The target is an NADH-quinone oxidoreductase from Gammaproteobacteria, possibly a single domain of it. The binding site spans several strands, neighbouring loops and a helical stretch, and mixes charged with hydrophobic side chains. The binder is a 123-residue nanobody, numbered sequentially rather than by an antibody scheme. All structures and outcomes here come from computation, not experiment.

Target sequence: MVNNMTDLTAQEPAWQTRDHLDDPVIGELRNRFGPDAFTVQATRTGVPVVWIKREQLLEVGDFLKKLPKPYVMLFDLHGMDERLRTHREGLPAADFSVFYHLISIDRNRDIMLKVALAENDLHVPTFTKLFPNANWYERETWDLFGITFDGHPNLRRIMMPQTWKGHPLRKDLSGARYRILAV

Starting nanobody, the first lead: QVQLQESGGGLVQAGDSLRLSCAASGRTSRLKSMGWFRQAPGKEREFVAASGSITLYADSVKGRFTISRNNAKNTVYLQMNSLKPEDTAVYYCVAGLRGFLFMLRNEEVYPYWGQGTQVTVSS

Predicted starting complex, target first:
């Protein structure tokens, strides 16, 4: 984020506080959605991580975007394989998750949202209506993790030429080696 | 679909050296960063080192550990010198799709994790 040499002195103290609970956004979320609506994950970075149910994702995203000092930037979005991460006590059960990194410029603060998904139920609503730049991140996530984004305007698979030629990933009973999904 | 396989862990004496390796396989062309986290019994996972747009180390390992990459082999290495009993942990290889400067210390930016390799340093 910051690319300046003066930031190298940011040997910030190890995250030893509860400031994921001290960040005003946590209180704002709890006031709007209830005190027990979300699991807040402790982190060593000081950025709050909030586990959102799939059904609440768009409402939470819209709320954050409409706060007086809003979270207006989607910095990153990706999938995660949760099955290989250990020591997940207190966190929602998840085989996979979708991670959303939002930034409020006016607050100079970040928030991370996570949606837990079961391996047999890999879908979330698209974030593109709230943050249009989610479009490319969601296509990438779908391609890498098989997580679908309900309502994505251009969720079309584009076959790369090397996929066409080089990998024995695609064979089916019809004998077709590859197909290109035109959109 | 990236798989990470760690190797090189084991039991050593304080002061010894050990070299960990992690080979990435699958759809590795999109990986922008690789690194290492570790977790000692009863403790939280902690960042050790990462190689992305820059190379970063946890303060506790600076000057003793060196991370390096062989991009042609999609392999990252952790050379661990002057080992201490406090370095005893399971070491996890991680890989990410972004090379962000400060975010490389944050475990949540790494979608891909290995199963871990045990390093034990006895007095």

## Candidate 1

Aspartate goes in place of both Glu108 and Pro111 in the nanobody's CDR3. Glu108 forms salt bridges with target Arg85 and Lys114 and hydrogen-bonds to Gln41, while Pro111 rests against target His78 and Phe145.

The candidate scores far below the current lead, and no reliable pose emerges. A shorter acid at 108 may fall short of its partners, but either replacement could be responsible.

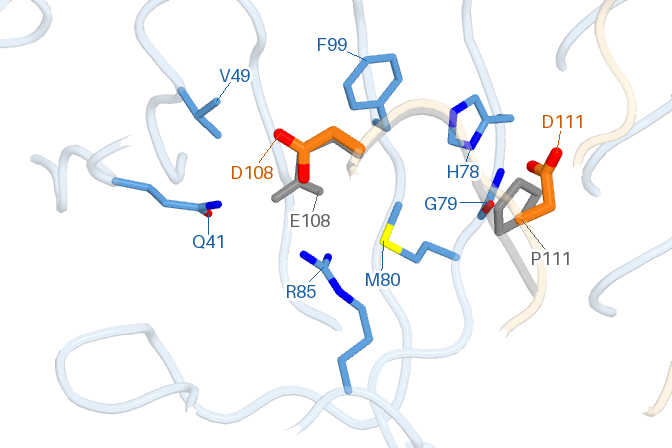
Aspartates at 108 and 111 are overlaid on the earlier pose near target Gln41, His78 and Arg85, with old side chains gray, new ones orange and target residues blue. The close-ups each come from a single predicted structure, whose polar contacts are dashed; some don't hold up in repeat predictions, and the text doesn't count them.

## Candidate 2

This candidate has tyrosine in place of Arg98, a CDR3 residue that pairs with target Asp76 and Glu140, lies against Tyr137 and hydrogen-bonds to the Leu77 backbone.

It scores far below the current lead, with no dependable placement on the target. This acidic patch probably needs a positive charge, which tyrosine cannot supply.

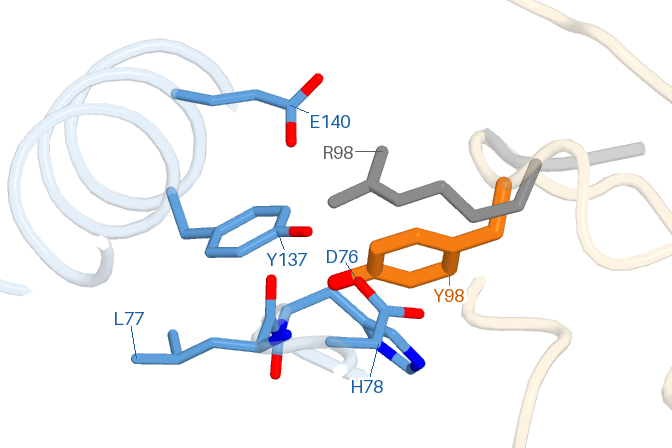
Tyrosine at 98 is overlaid on the earlier pose beside target Asp76, Tyr137 and Glu140.

## Candidate 3

CDR3 takes glycine in place of Leu97, methionine in place of Phe100 and aspartate in place of Glu107. The original residues contact, respectively, target Leu144, Phe75 and Asp76, and Arg85, the last through a salt bridge.

The result scores far below the current lead, and its pose is uncertain. Lost hydrophobic contact and a shortened acid are both plausible causes.

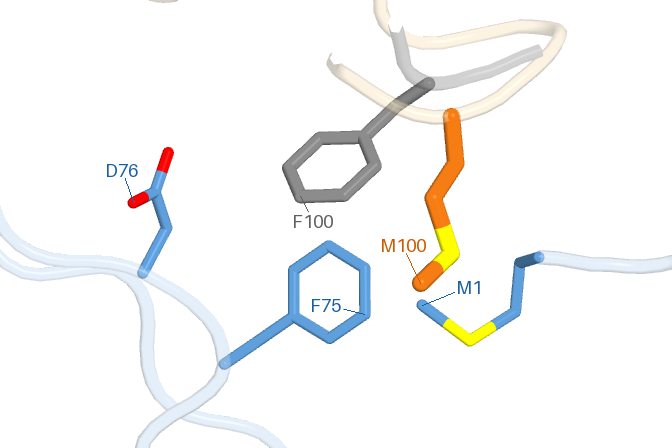
Methionine at 100 is overlaid on the earlier pose near target Phe75 and Asp76.

## Candidate 4

The replacements are histidine in place of Arg30, glycine in place of Phe102 and threonine in place of Val109. Arg30, in CDR1, pairs with target Asp143 and touches Leu144. In CDR3, Phe102 has no lasting contact and Val109 grazes target His78.

This combination scores far above the current lead and succeeds it. His30 keeps the contact with target Leu144 but lacks the salt bridge, while Gly102 and Thr109 add no contacts. The pose shifts, bringing binder Glu46 against target Arg44 and binder Met103 against target Phe75. These changes do not clearly explain so large a gain.

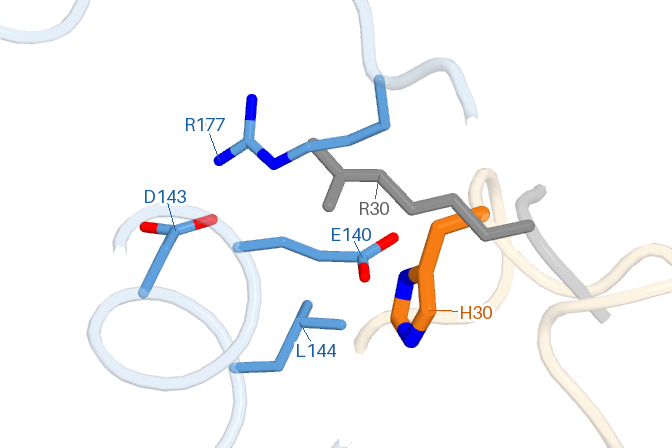
Histidine replaces Arg30 near target Asp143 and Leu144.

## Candidate 5

Here asparagine stands in place of Asp59, a CDR2 residue with no steady partner, and histidine in place of Pro111. The proline touches target Met80 and Phe145 and shares a backbone hydrogen bond with Asp81.

The pair scores below the current lead. Asn59 remains unengaged, and in a shifted pose His111 keeps the backbone bond and target Phe145 but trades Met80 for His78. Its ring may be too bulky here, though the two effects cannot be separated.

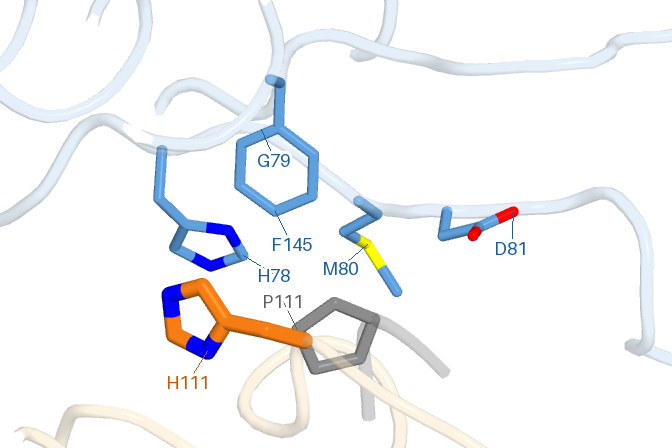
Histidine replaces Pro111 among target His78, Met80, Asp81 and Phe145.

## Candidate 6

CDR3 receives asparagine in place of Leu104, which makes no stable contact, and tyrosine in place of Thr109, which only brushes target His78.

Scoring above the current lead, this design takes over. The pose adjusts, and Tyr109 lies against target Asp76, Phe99, His101 and Met112, hydrogen-bonding to His101. Asn104 gains no partner. The tyrosine's filling of an underused surface is the likelier explanation, although neither replacement is tested alone.

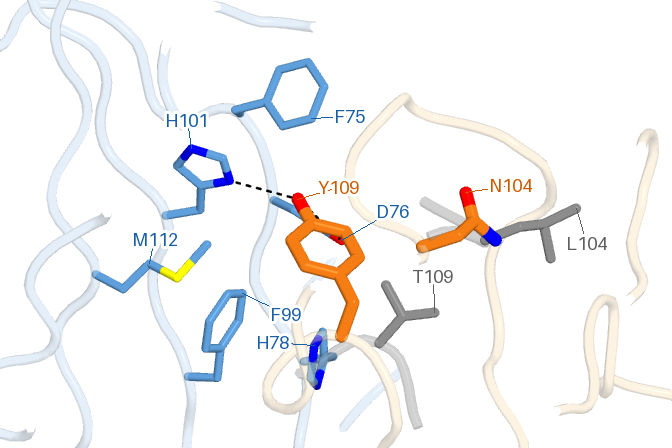
Tyrosine at 109 and asparagine at 104 are shown with target Asp76, Phe99, His101 and Met112.

## Candidate 7

The sole replacement is serine in place of Pro111, which now touches target His78, Met80 and Phe145 and bonds to the Asp81 backbone.

The candidate scores above the current lead and is carried forward. Ser111 retains the backbone bond and the contact with target Phe145, and adds a hydrogen bond to the Gly79 backbone. Binder Tyr109 also reaches target His78. A small hydroxyl-bearing side chain seems well suited to this exposed stretch of target backbone.

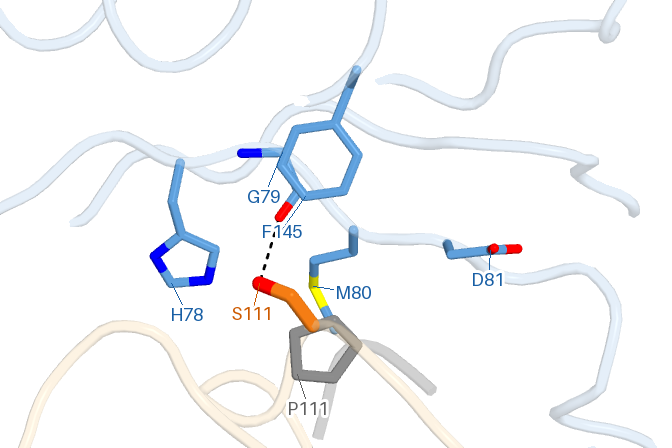
Serine replaces Pro111 beside target Gly79, Asp81 and Phe145.

## Candidate 8

Next comes leucine in place of Ser111, the residue bonded to the backbone of target Gly79 and Asp81.

The design scores far below the current lead. Leu111 touches target His78, Gly79 and Phe145 and keeps the Asp81 bond, but loses the bond to Gly79. Extra hydrophobic bulk apparently cannot compensate and may crowd the site.

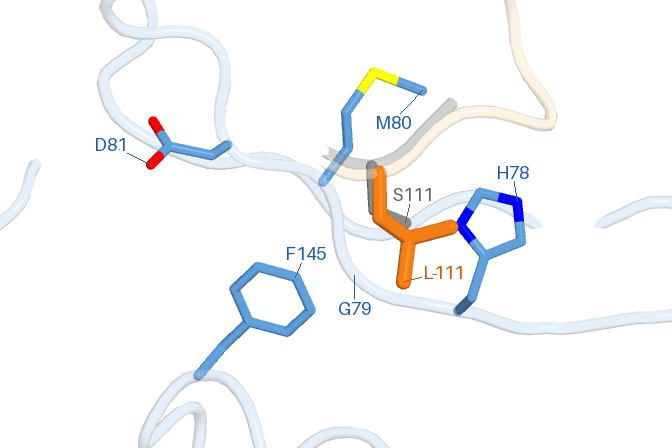
Leucine replaces Ser111 near target His78, Gly79 and Phe145.

## Candidate 9

This design carries tyrosine in place of Gly26, a CDR1 residue without steady contacts, and methionine in place of Phe100, which leans on target Phe75.

It scores far below the current lead. Met100 still meets target Phe75 and Tyr26 finds no partner, but the pose moves and binder Arg27 loses its salt bridge to target Asp143. Replacing the glycine may distort CDR1, or methionine may pack less well than an aromatic ring.

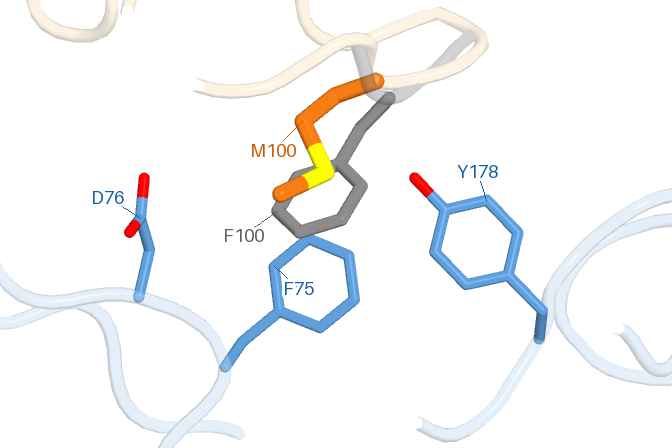
Methionine replaces Phe100 near target Phe75 and Asp76, with the old binder overlaid on the new pose.

## Candidate 10

Isoleucine is put in place of His30, which touches target Leu144, and glutamine in place of Glu108, the partner of target Gln41, Arg85 and Lys114.

Together they score far below the current lead. Ile30 preserves the contact with target Leu144. Gln108 hydrogen-bonds to target Lys114 and packs against Val49, Phe99 and Met112, but both salt bridges are gone. The missing charge is the more likely cause, though isoleucine may contribute.

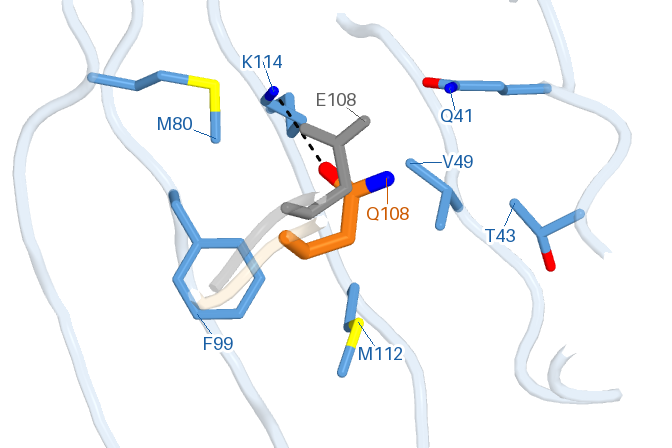
Glutamine replaces Glu108 near target Gln41, Phe99 and Lys114.

## Candidate 11

The nanobody takes phenylalanine in place of Tyr109 and lysine in place of Tyr110. Tyr109 covers the surface around target Phe99 and hydrogen-bonds to His101, whereas Tyr110 only skims target Met80.

This candidate scores far below the current lead and yields no trustworthy pose. Removing the hydroxyl at 109 may matter, as may losing a ring at 110 that could support the loop.

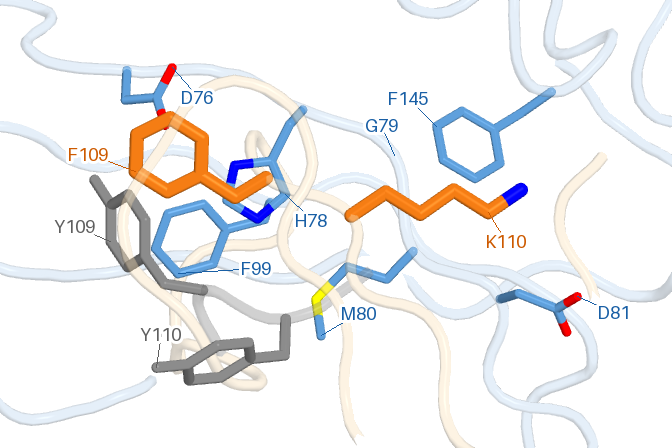
Phenylalanine at 109 and lysine at 110 are overlaid on the earlier pose near target His78, Met80 and Phe99.

## Candidate 12

CDR3 has methionine in place of Glu108, leucine in place of Tyr109 and arginine in place of Ser111. The original residues engage, in order, target Arg85 and Lys114, His101, and Gly79.

The design scores far below the current lead, with its placement unresolved. Giving up the acid and both hydroxyls probably removes too many polar anchors.

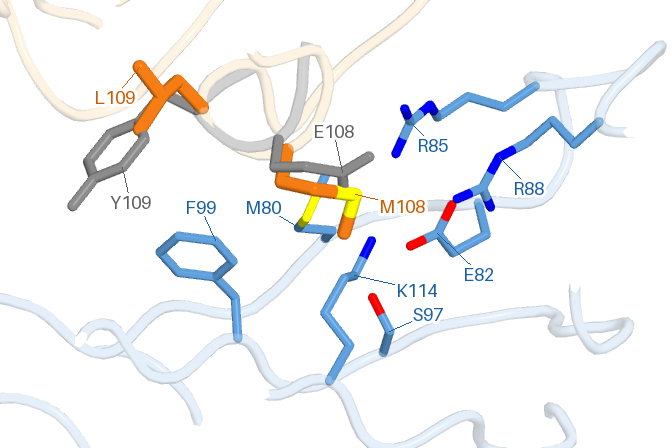
Methionine at 108 and leucine at 109 are overlaid on the earlier pose near target Arg85, Phe99 and Lys114.

## Candidate 13

Leucine in place of Tyr109 is combined with tyrosine in place of Ser111 and phenylalanine in place of Tyr112. Tyr109 bonds to target His101, Ser111 bonds to target Gly79, and Tyr112 rests on target Phe145.

The trio scores far below the current lead, and no convincing pose is found. Leucine may underfill the space at 109 while tyrosine overfills that at 111.

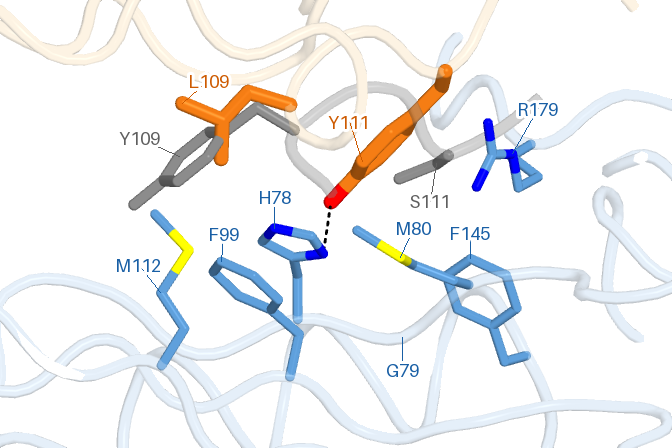
Tyrosine at 111 and leucine at 109 are shown with target Gly79, Phe99 and Phe145.

## Candidate 14

The replacements are phenylalanine in place of Arg98, asparagine in place of Ser111 and histidine in place of Tyr112. Arg98 pairs with target Asp76 and Glu140, and the other two touch target Phe145.

This design scores far below the current lead, without a well-defined pose. Candidate 2 suggests that losing the arginine could be enough, leaving the other effects unknown.

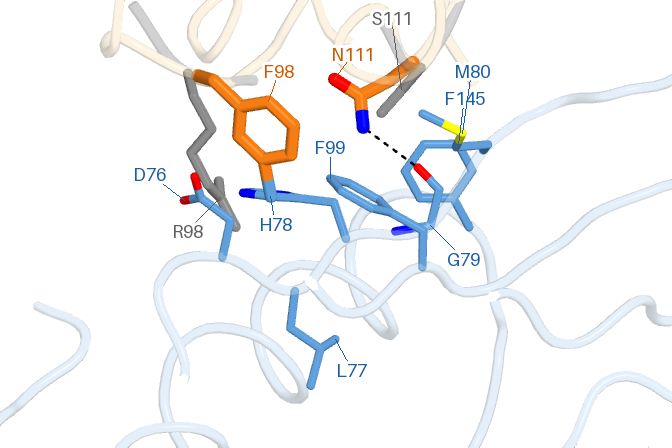
Asparagine at 111 and phenylalanine at 98 are shown with target Asp76, Gly79 and Phe145.

## Candidate 15

Methionine goes in place of the unengaged Gly26, with glutamine in place of both His30 and Ser111. His30 contacts target Leu144, and Ser111 bonds to target Gly79.

The candidate scores below the current lead. Neither Met26 nor Gln30 holds a contact, and Gln111 hydrogen-bonds to target His78 instead of Gly79. Binder Arg27 again loses its salt bridge to target Asp143, hinting that Gly26 helps position it.

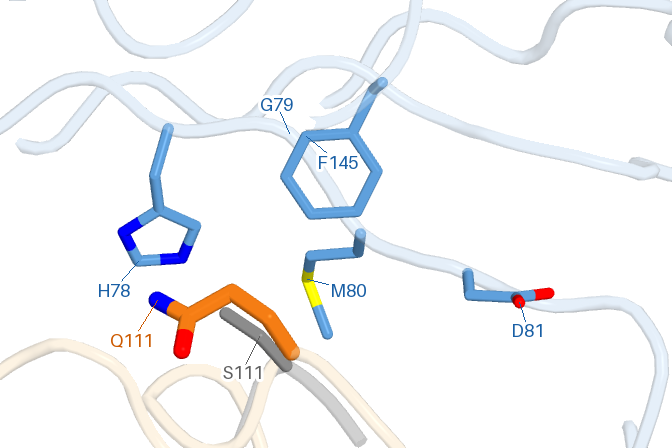
Glutamine replaces Ser111 near target His78, Met80 and Phe145.

## The resulting design

Candidate 7 is the best overall, scoring far above the starting nanobody with a confidently predicted interface. It carries His30, Gly102, Asn104, Tyr109 and Ser111.

Final sequence: QVQLQESGGGLVQAGDSLRLSCAASGRTSHLKSMGWFRQAPGKEREFVAASGSITLYADSVKGRFTISRNNAKNTVYLQMNSLKPEDTAVYYCVAGLRGFLGMNRNEEYYSYWGQGTQVTVSS

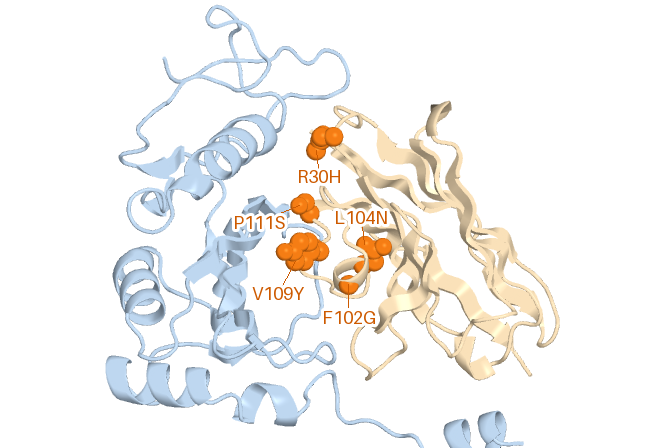
The final complex shows the target in pale blue and the nanobody in pale orange, with side chains that differ from the start as orange spheres.

The predictions favor an interface carried by CDR3, with arginine at binder position 98 against target Asp76 and Glu140, and glutamate at 108 against target Arg85 and Lys114. They favor tyrosine at 109, for packing and a hydrogen bond to target His101, and small, polar serine at 111, beside the backbone of target Gly79. Support is less direct for keeping binder Leu97, Phe100 and Tyr112 on target Leu144, Phe75 and Phe145, respectively, and for Gly26, Arg27 and His30 in CDR1.

The replacements to avoid, on these predictions, are uncharged aromatics at 98 and bulky side chains at 111. Shortening or neutralizing the acid at 108 and removing the hydroxyl at 109 also appear unfavorable, although these are tested only alongside other changes.